# Substitutions in a minibinder against a Pseudomonas pohangensis cysteine-rich repeat protein

The target is a cysteine-rich repeat-containing protein from Pseudomonas pohangensis.

Target sequence: MKKFFCALLITALLPSVSQAGNPALCYSIKNQDQKNQCLAVTQNQKALCYSIKDSDMKNACLAQVGGEQSRCYSIKDREQKERCLAEY

Starting minibinder sequence: NPVIDRLARKAKKYIKAGDRAGLTRLANEIVAVMERVERLQAEDPGSAELKAQMAELSDILDQVNQANQALQ

Computed backbone of the complex, before any changes:
């Protein structure tokens, strides 16, 4: 698998490299919590969930990416909790 | 806390080197420690020491994730 090179950039063009999951779409998101959630899901990287600041969004991210249904029960907003649990 | 100090030193090293693979592995290591601290917090919810440890770990993790995103 080829390295991802956007480190240096460079510059002008950024042909986003997308692989297992497509993180390129996440970088157009302006809200940092939503971007971190998108990156966590597309890169299957639970550590990005822990950088989410909104606690309900963090718990939903951890449930989805970490496969941890118990995190859904820590969500305070009822509609978000029900949506989280429906994935199980 | 020697564990957290080591994680901080690793973060500085990998950030300085631009080592994205190292940053990804370190992020996972930090999460493992944070999850152990979370379990301890469930047993002792008022511990100021555990709260401070979680804050330090969170700060290191944010720096690691931020640096990794900047290197993409």
């Amino acid at each position: 698998m080829k390295k991802f090179f956007c480190a240096l950039l460079i510059t002008a063009l950024l042909p986003s490299v997308s692989q297992a999951g497509n993180p390129a779409l996440c970088y157009s998101i302006k809200n940092q919590d939503q971007k971190n959630q998108c990156l966590a899901v597309t890169q299957n990287q639970k550590a990005l969930c822990y950088s989410i600041k909104d606690s309900d969004m963090k718990n939903a991210c951890l449930a989805q990416v970490g496969g941890e249904q118990s995190r859904c029960y820590s969500i305070k907003d009822r509609e978000q909790k029900e949506r989280c649990l429906a994935e199980y | 806390n020697p564990v957290i100090d080591r994680l901080a030193r690793k973060a500085k090293k990998y950030i300085k080197a631009g080592d994205r693979a190292g940053l990804t592995r370190l992020a996972n290591e930090i999460v493992a420690v944070m999850e152990r601290v979370e379990r301890l917090q469930a047993e002792d919810p008022g511990s100021a020491e555990l709260k401070a440890q979680m804050a330090e770990l969170s700060d290191i993790l944010d720096q690691v994730n931020q640096a990794n995103q900047a290197l993409q």

All structures and binding outcomes described here are computed predictions, not measurements.

## Asn65 to Arg

Each mutant is compared with the template, the best design so far, which at first is the starting minibinder. Binder Asn65, in helix 3, hydrogen-bonds to the target's Ala47 backbone and Ser51 and rests against its Leu48. With Arg here, the mutant comes out behind in the prediction. It cannot be placed reliably on the target, so its contacts are unknown. Arginine is probably too long for a site that a short amide fits.

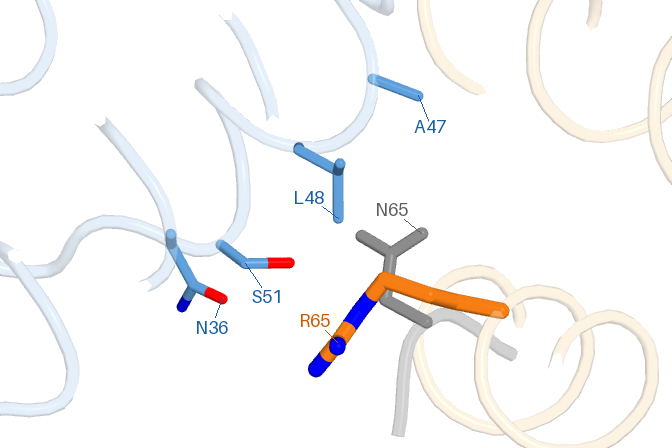
Asn65 to Arg beside target Asn36, Ala47, Leu48 and Ser51, with the old side chain in gray, the new one in orange and target residues in blue. Each close-up shows one of several predicted models, with close polar atoms joined by dashes; only those that persist from model to model count as bonds in the text.

## Asp62 to Ser

Asp62, also in the binder's helix 3, forms a hydrogen bond with target Ser51 and a salt bridge with target Lys53. The prediction puts the Ser mutant behind the template, and its binding mode is uncertain. Serine can hydrogen-bond, but it is shorter and uncharged, so the loss of pairing with the lysine is a likely cause.

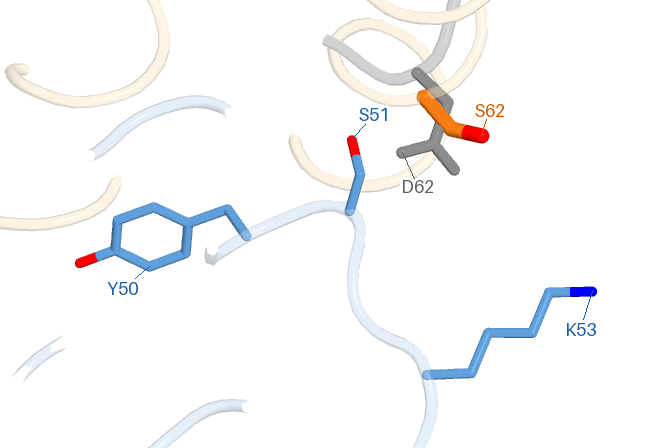
Asp62 to Ser near target Tyr50, Ser51 and Lys53.

## Val31 to Ile

In the binder's helix 2, Val31 makes nonpolar contact with target Ala47 and Tyr50. This mutant also comes out behind in the prediction, and no dependable complex emerges. Isoleucine keeps valine's branched shape and adds just one carbon, which suggests that there is little spare room here.

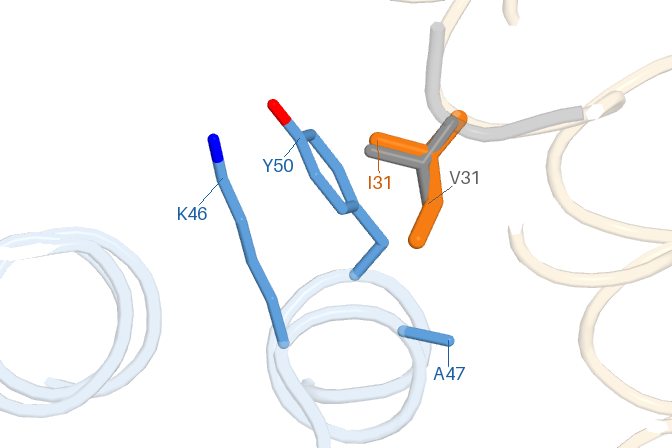
Val31 to Ile with target Lys46, Ala47 and Tyr50.

## Ala32 to Glu

The binder's next residue, Ala32, has no persistent contact with the target. The Glu mutant comes out ahead in the prediction and becomes the template. Glu32 makes no lasting contact either, so the interface does not explain the gain. Added negative charge may complement a target face that carries several lysines and an arginine.

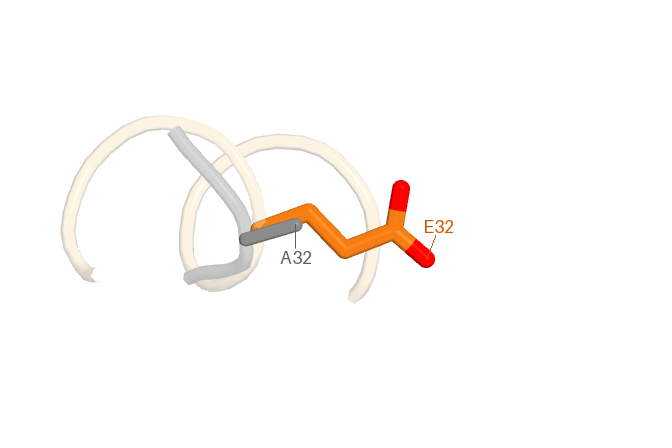
Ala32 to Glu, with no target residue close enough to be drawn.

## Leu61 to Phe

Binder Leu61 lies against target Tyr50 from helix 3. Phe at this position leaves the mutant far behind in the prediction, without a trustworthy placement. An aromatic partner for a tyrosine can be favorable, but binder Val31 and Met34 already touch this ring, and a rigid phenyl group may not fit among them.

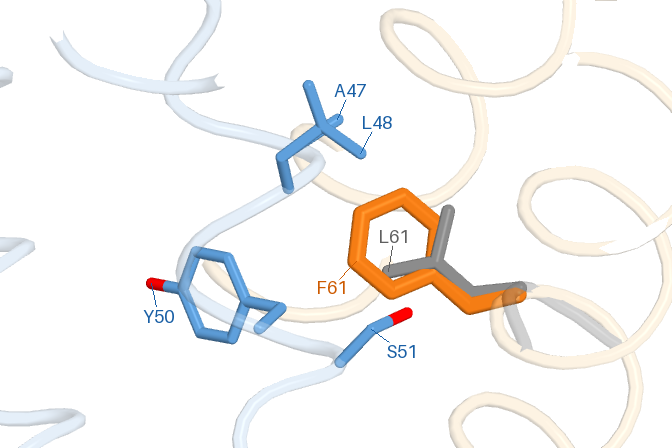
Leu61 to Phe, laid onto the earlier design's pose, with target Ala47, Leu48, Tyr50 and Ser51.

## Asp62 to Asn

This substitution turns the binder carboxylate that engages target Ser51 and Lys53 into an amide. In the prediction the mutant falls far behind, and its position on the target is unresolved. Asparagine has nearly the size and shape of aspartate and can still hydrogen-bond, so the result points to the negative charge as the feature that matters.

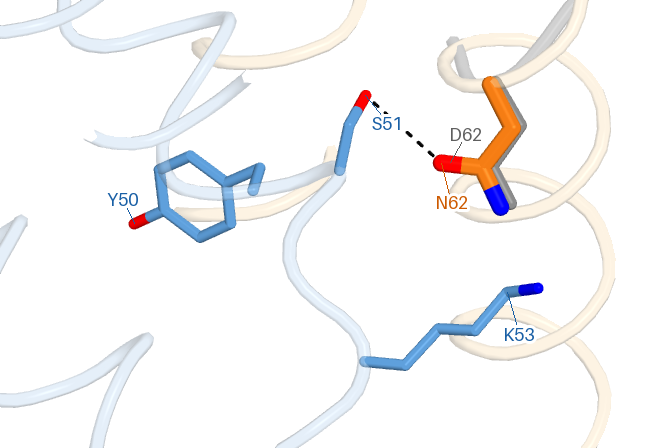
Asp62 to Asn beside target Tyr50, Ser51 and Lys53.

## Asp62 to Ser with Glu32 present

Ser again replaces binder Asp62, the partner of target Ser51 and Lys53, this time in the template containing Glu32. The mutant comes out far behind in the prediction and yields no reliable complex. An acidic residue elsewhere on the binder apparently cannot stand in for one placed directly at Lys53.

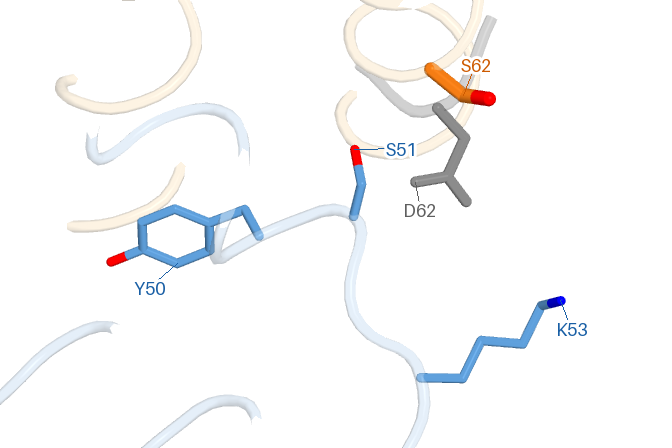
Asp62 to Ser, shown with target Tyr50, Ser51 and Lys53.

## Gln69 to Thr

Near the end of helix 3, binder Gln69 hydrogen-bonds to target Gln32 and Asn36 and leans on target Leu39. The Thr mutant trails far behind in the prediction, with an uncertain binding mode. Threonine is probably too short to reach the target's amides, and its branching next to the backbone is also less favorable in a helix.

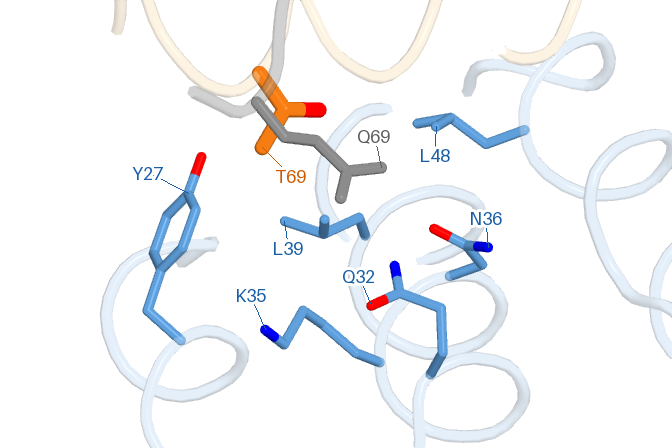
Gln69 to Thr among target Tyr27, Gln32, Lys35, Asn36, Leu39 and Leu48.

## Thr24 to Ser

Thr24, early in the binder's helix 2, only grazes target Gln45. With Ser, the mutant comes out far behind in the prediction and cannot be positioned with confidence. So marginal a contact does not account for so large a loss. The missing methyl group may contribute to local packing, perhaps within the binder itself.

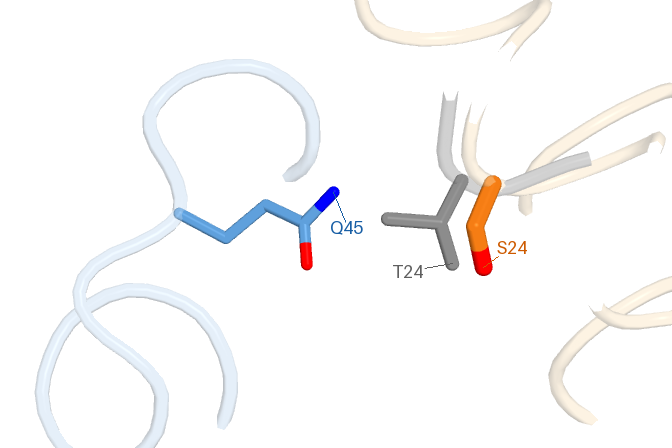
Thr24 to Ser next to target Gln45.

## Asn65 to Val

Valine replaces the binder amide that sits against target Leu48 and hydrogen-bonds to the target's Ala47 backbone and Ser51. The prediction places this mutant far behind and gives it no settled binding mode. Valine is compact and could suit the leucine, but its side chain cannot hydrogen-bond. Together with the Arg mutant, this suggests that both size and polarity count.

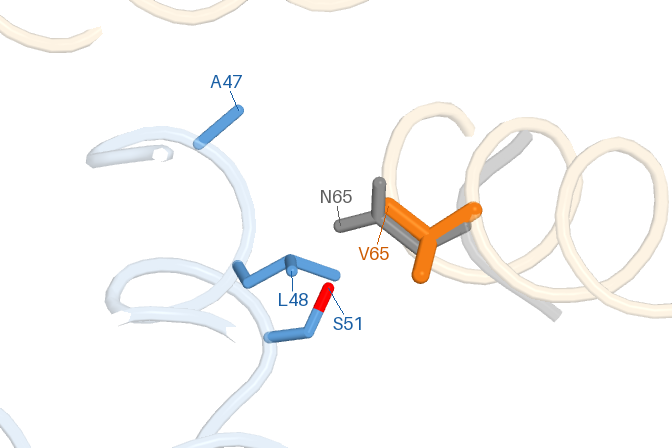
Asn65 to Val with target Ala47, Leu48 and Ser51.

## Arg20 to Pro

Binder Arg20 sits at the start of helix 2 and makes no sustained contact with the target. The Pro mutant comes out far ahead in the prediction and is carried forward as the template, now containing Pro20 and Glu32. Pro20 has no steady target contact either, so the effect is presumably indirect. Proline often suits the first turn of a helix and may stiffen it, and the substitution also removes a positive charge.

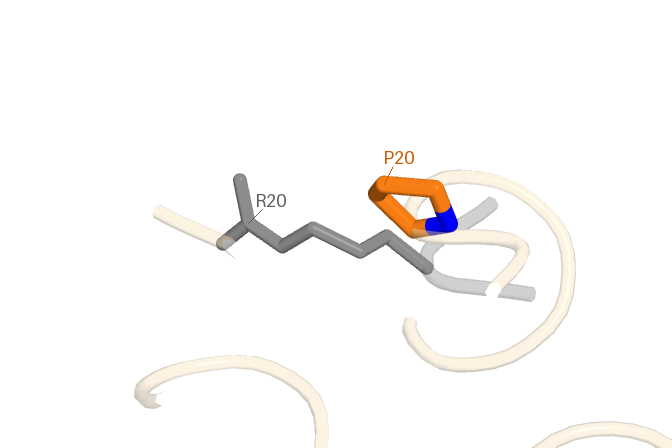
Arg20 to Pro, which has no target residue near enough to show.

## Val31 to Ala

Here the binder's Val31, which touches target Ala47 and Tyr50, is trimmed to a methyl group. The mutant ends up behind in the prediction. Ala31 still touches both residues, and binder Glu38 gains contact with Tyr50. However, binder Glu35 loses its hydrogen bond to Tyr50, and binder Asn65 loses its bond to the Ala47 backbone. Valine may act as a spacer that keeps these polar groups aligned.

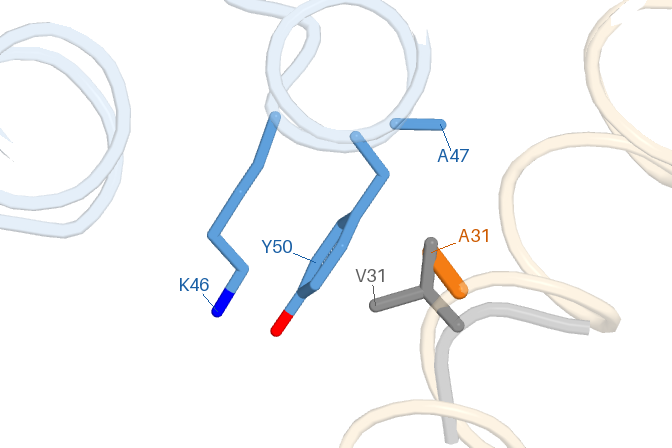
Val31 to Ala beside target Lys46, Ala47 and Tyr50.

## Glu43 to Ala

Glu43, at the far end of the binder's helix 2, has no regular partner on the target. The Ala mutant comes out about level in the prediction, and the template keeps Glu. Ala43 likewise forms no stable contact. Both residues suit a helix, and the result suggests that not every negative charge on the binder is useful.

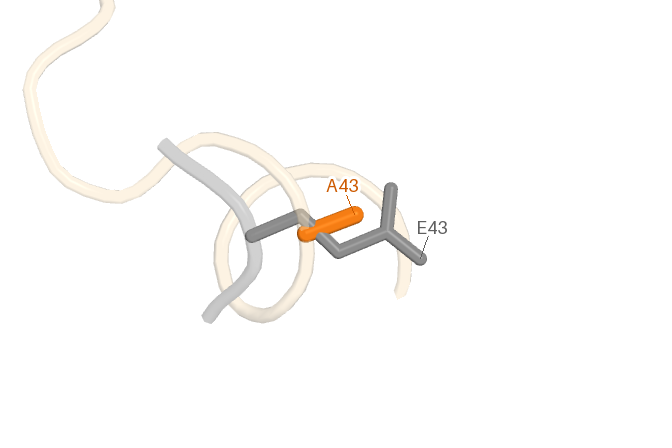
Glu43 to Ala, with no target residue within drawing range.

## Asp62 to Ser with Pro20 and Glu32 present

The binder aspartate that pairs with target Ser51 and Lys53 is changed to Ser in the current template. Once more the mutant lands far behind in the prediction, with no dependable placement. Whatever Pro20 contributes, it does not appear to make up for removing the carboxylate.

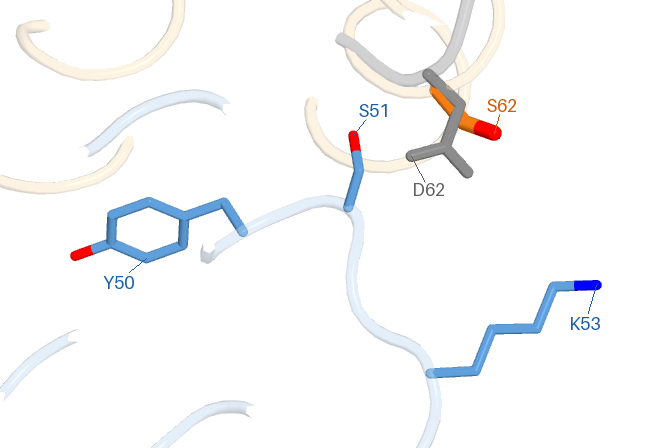
Asp62 to Ser in the vicinity of target Tyr50, Ser51 and Lys53.

## Asn65 to Pro

Proline is introduced within helix 3, where binder Asn65 meets target Ala47, Leu48 and Ser51. This mutant comes out far behind in the prediction, and its complex is poorly defined. Proline cannot make the amide's hydrogen bonds. In the body of a helix, unlike the first turn, it also breaks backbone hydrogen bonding and may bend the binding surface.

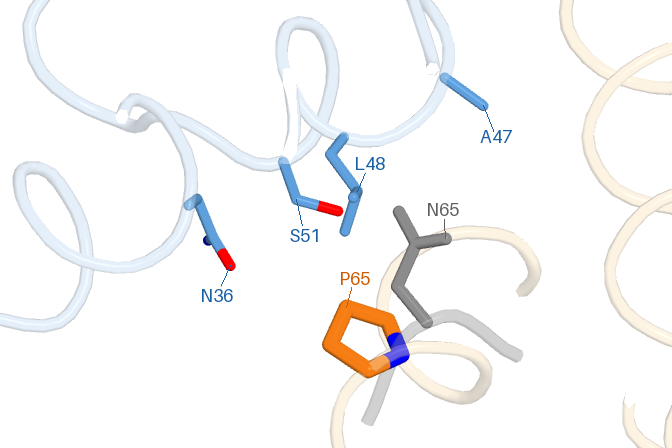
Asn65 to Pro, laid onto the earlier design's pose, with target Asn36, Ala47, Leu48 and Ser51.

## Met34 to Val

Binder Met34, in helix 2, is one of the nonpolar side chains against target Tyr50. Val puts the mutant ahead in the prediction, and it joins Pro20 and Glu32 in the template. Val34 touches the same tyrosine, so no new partner explains the gain. A shorter, less flexible side chain may fit the ring more neatly and give up less freedom on binding.

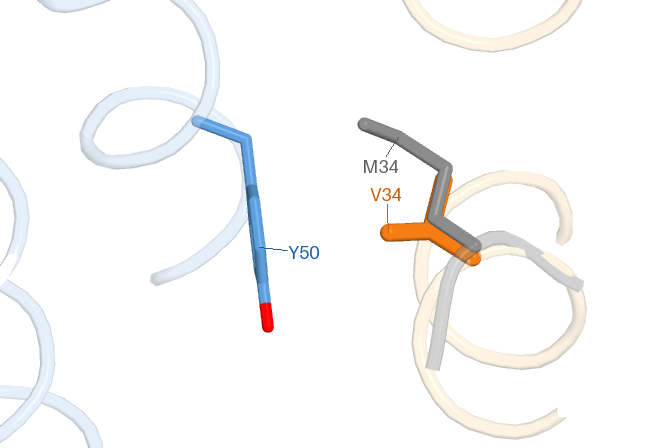
Met34 to Val against target Tyr50.

## Val31 to Leu

Leucine lengthens the binder side chain that rests on target Ala47 and Tyr50. The mutant comes out far behind in the prediction. Leu31 keeps those contacts and reaches target Lys46, while binder Glu38 now touches Tyr50 and binder Leu61 touches Ala47. Yet the hydrogen bond from binder Glu35 to Tyr50 disappears, as it does with Ala31. Extra contact seems not to compensate for disturbing the arrangement around the tyrosine.

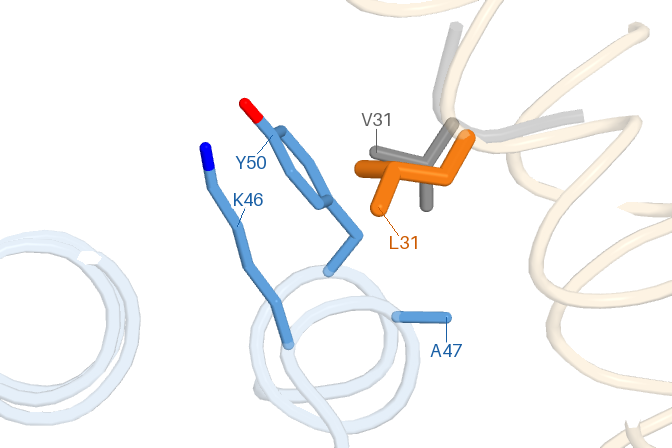
Val31 to Leu near target Lys46, Ala47 and Tyr50.

## Thr24 to Val

Binder Thr24, in glancing contact with target Gln45, has its hydroxyl exchanged for a methyl group. The prediction leaves this mutant roughly even with the template, so Thr stays. Val24 makes fuller contact with Gln45, to no clear advantage. Since Val is tolerated and Ser is not, the branched shape probably matters more than the hydroxyl.

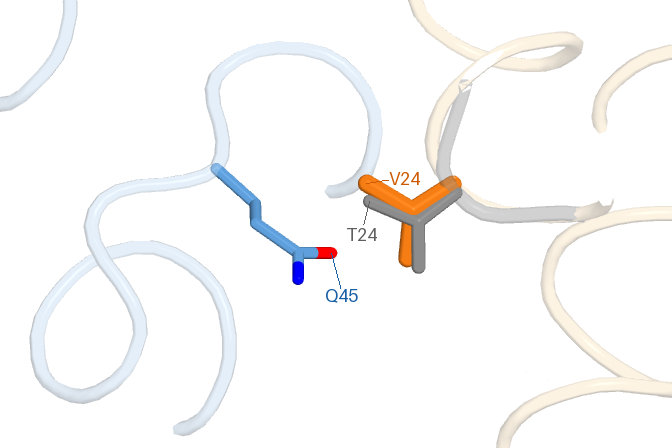
Thr24 to Val alongside target Gln45.

## Glu35 to Asp

In helix 2, binder Glu35 forms a salt bridge with target Lys46 and a hydrogen bond with target Tyr50, while lying near the like-charged target Glu68. The Asp mutant comes out far behind in the prediction. Asp35 keeps the salt bridge and stays close to Glu68, and binder Val31 gains contact with Lys46, but the bond to Tyr50 is lost. Glutamate's extra carbon probably lets it reach both the lysine and the tyrosine.

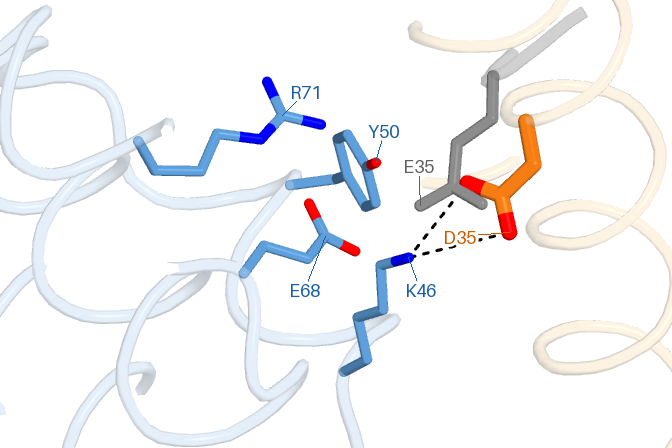
Glu35 to Asp with target Lys46, Tyr50, Glu68 and Arg71.

## The final design

The best design combines Ala32 to Glu, Arg20 to Pro and Met34 to Val. It comes out far ahead of the starting minibinder in the prediction, and its interface is modelled with confidence.

Final sequence: NPVIDRLARKAKKYIKAGDPAGLTRLANEIVEVVERVERLQAEDPGSAELKAQMAELSDILDQVNQANQALQ

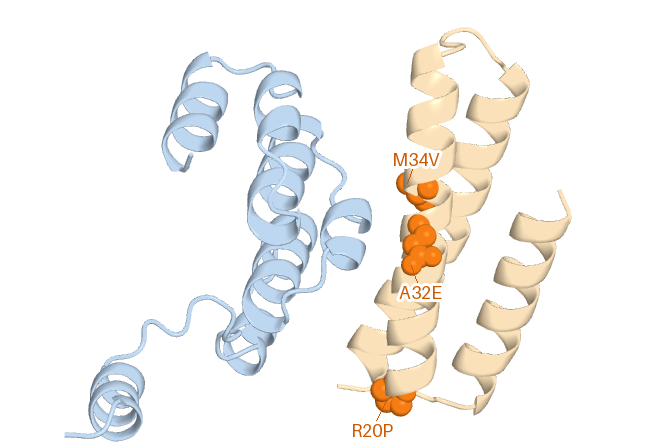
The whole final complex, with the target in pale blue, the binder in pale orange and the side chains that differ from the start as orange spheres.

## What the predictions favor against this target

The predictions favor closely fitted aliphatic side chains around target Tyr50, supplied by binder Val31, Val34 and Leu61. Position 31 prefers valine to both smaller and larger residues, position 34 prefers valine to methionine, and position 61 prefers leucine to phenylalanine.

The surrounding polar positions appear to need the right charge and reach. The binder does best with Glu35 spanning target Lys46 and Tyr50, and with a charged Asp62 at target Ser51 and Lys53. It also calls for the short amide of Asn65 at the target's Ala47 backbone and Ser51, and the longer amide of Gln69 at target Gln32 and Asn36. Binder Asn28, Glu38 and Gln72 meet target Gln45, Arg71 and Tyr27, respectively, but are untested.

At the edge of the interface, binder position 24 favors a branched Thr or Val over Ser. Away from direct contact, Pro20 and Glu32 improve predicted binding for reasons the contacts do not reveal. The changes to avoid are resizing Val31, adding bulk at 61, neutralizing Asp62, shortening Glu35 or Gln69, and replacing Asn65 with a long, nonpolar or helix-breaking residue.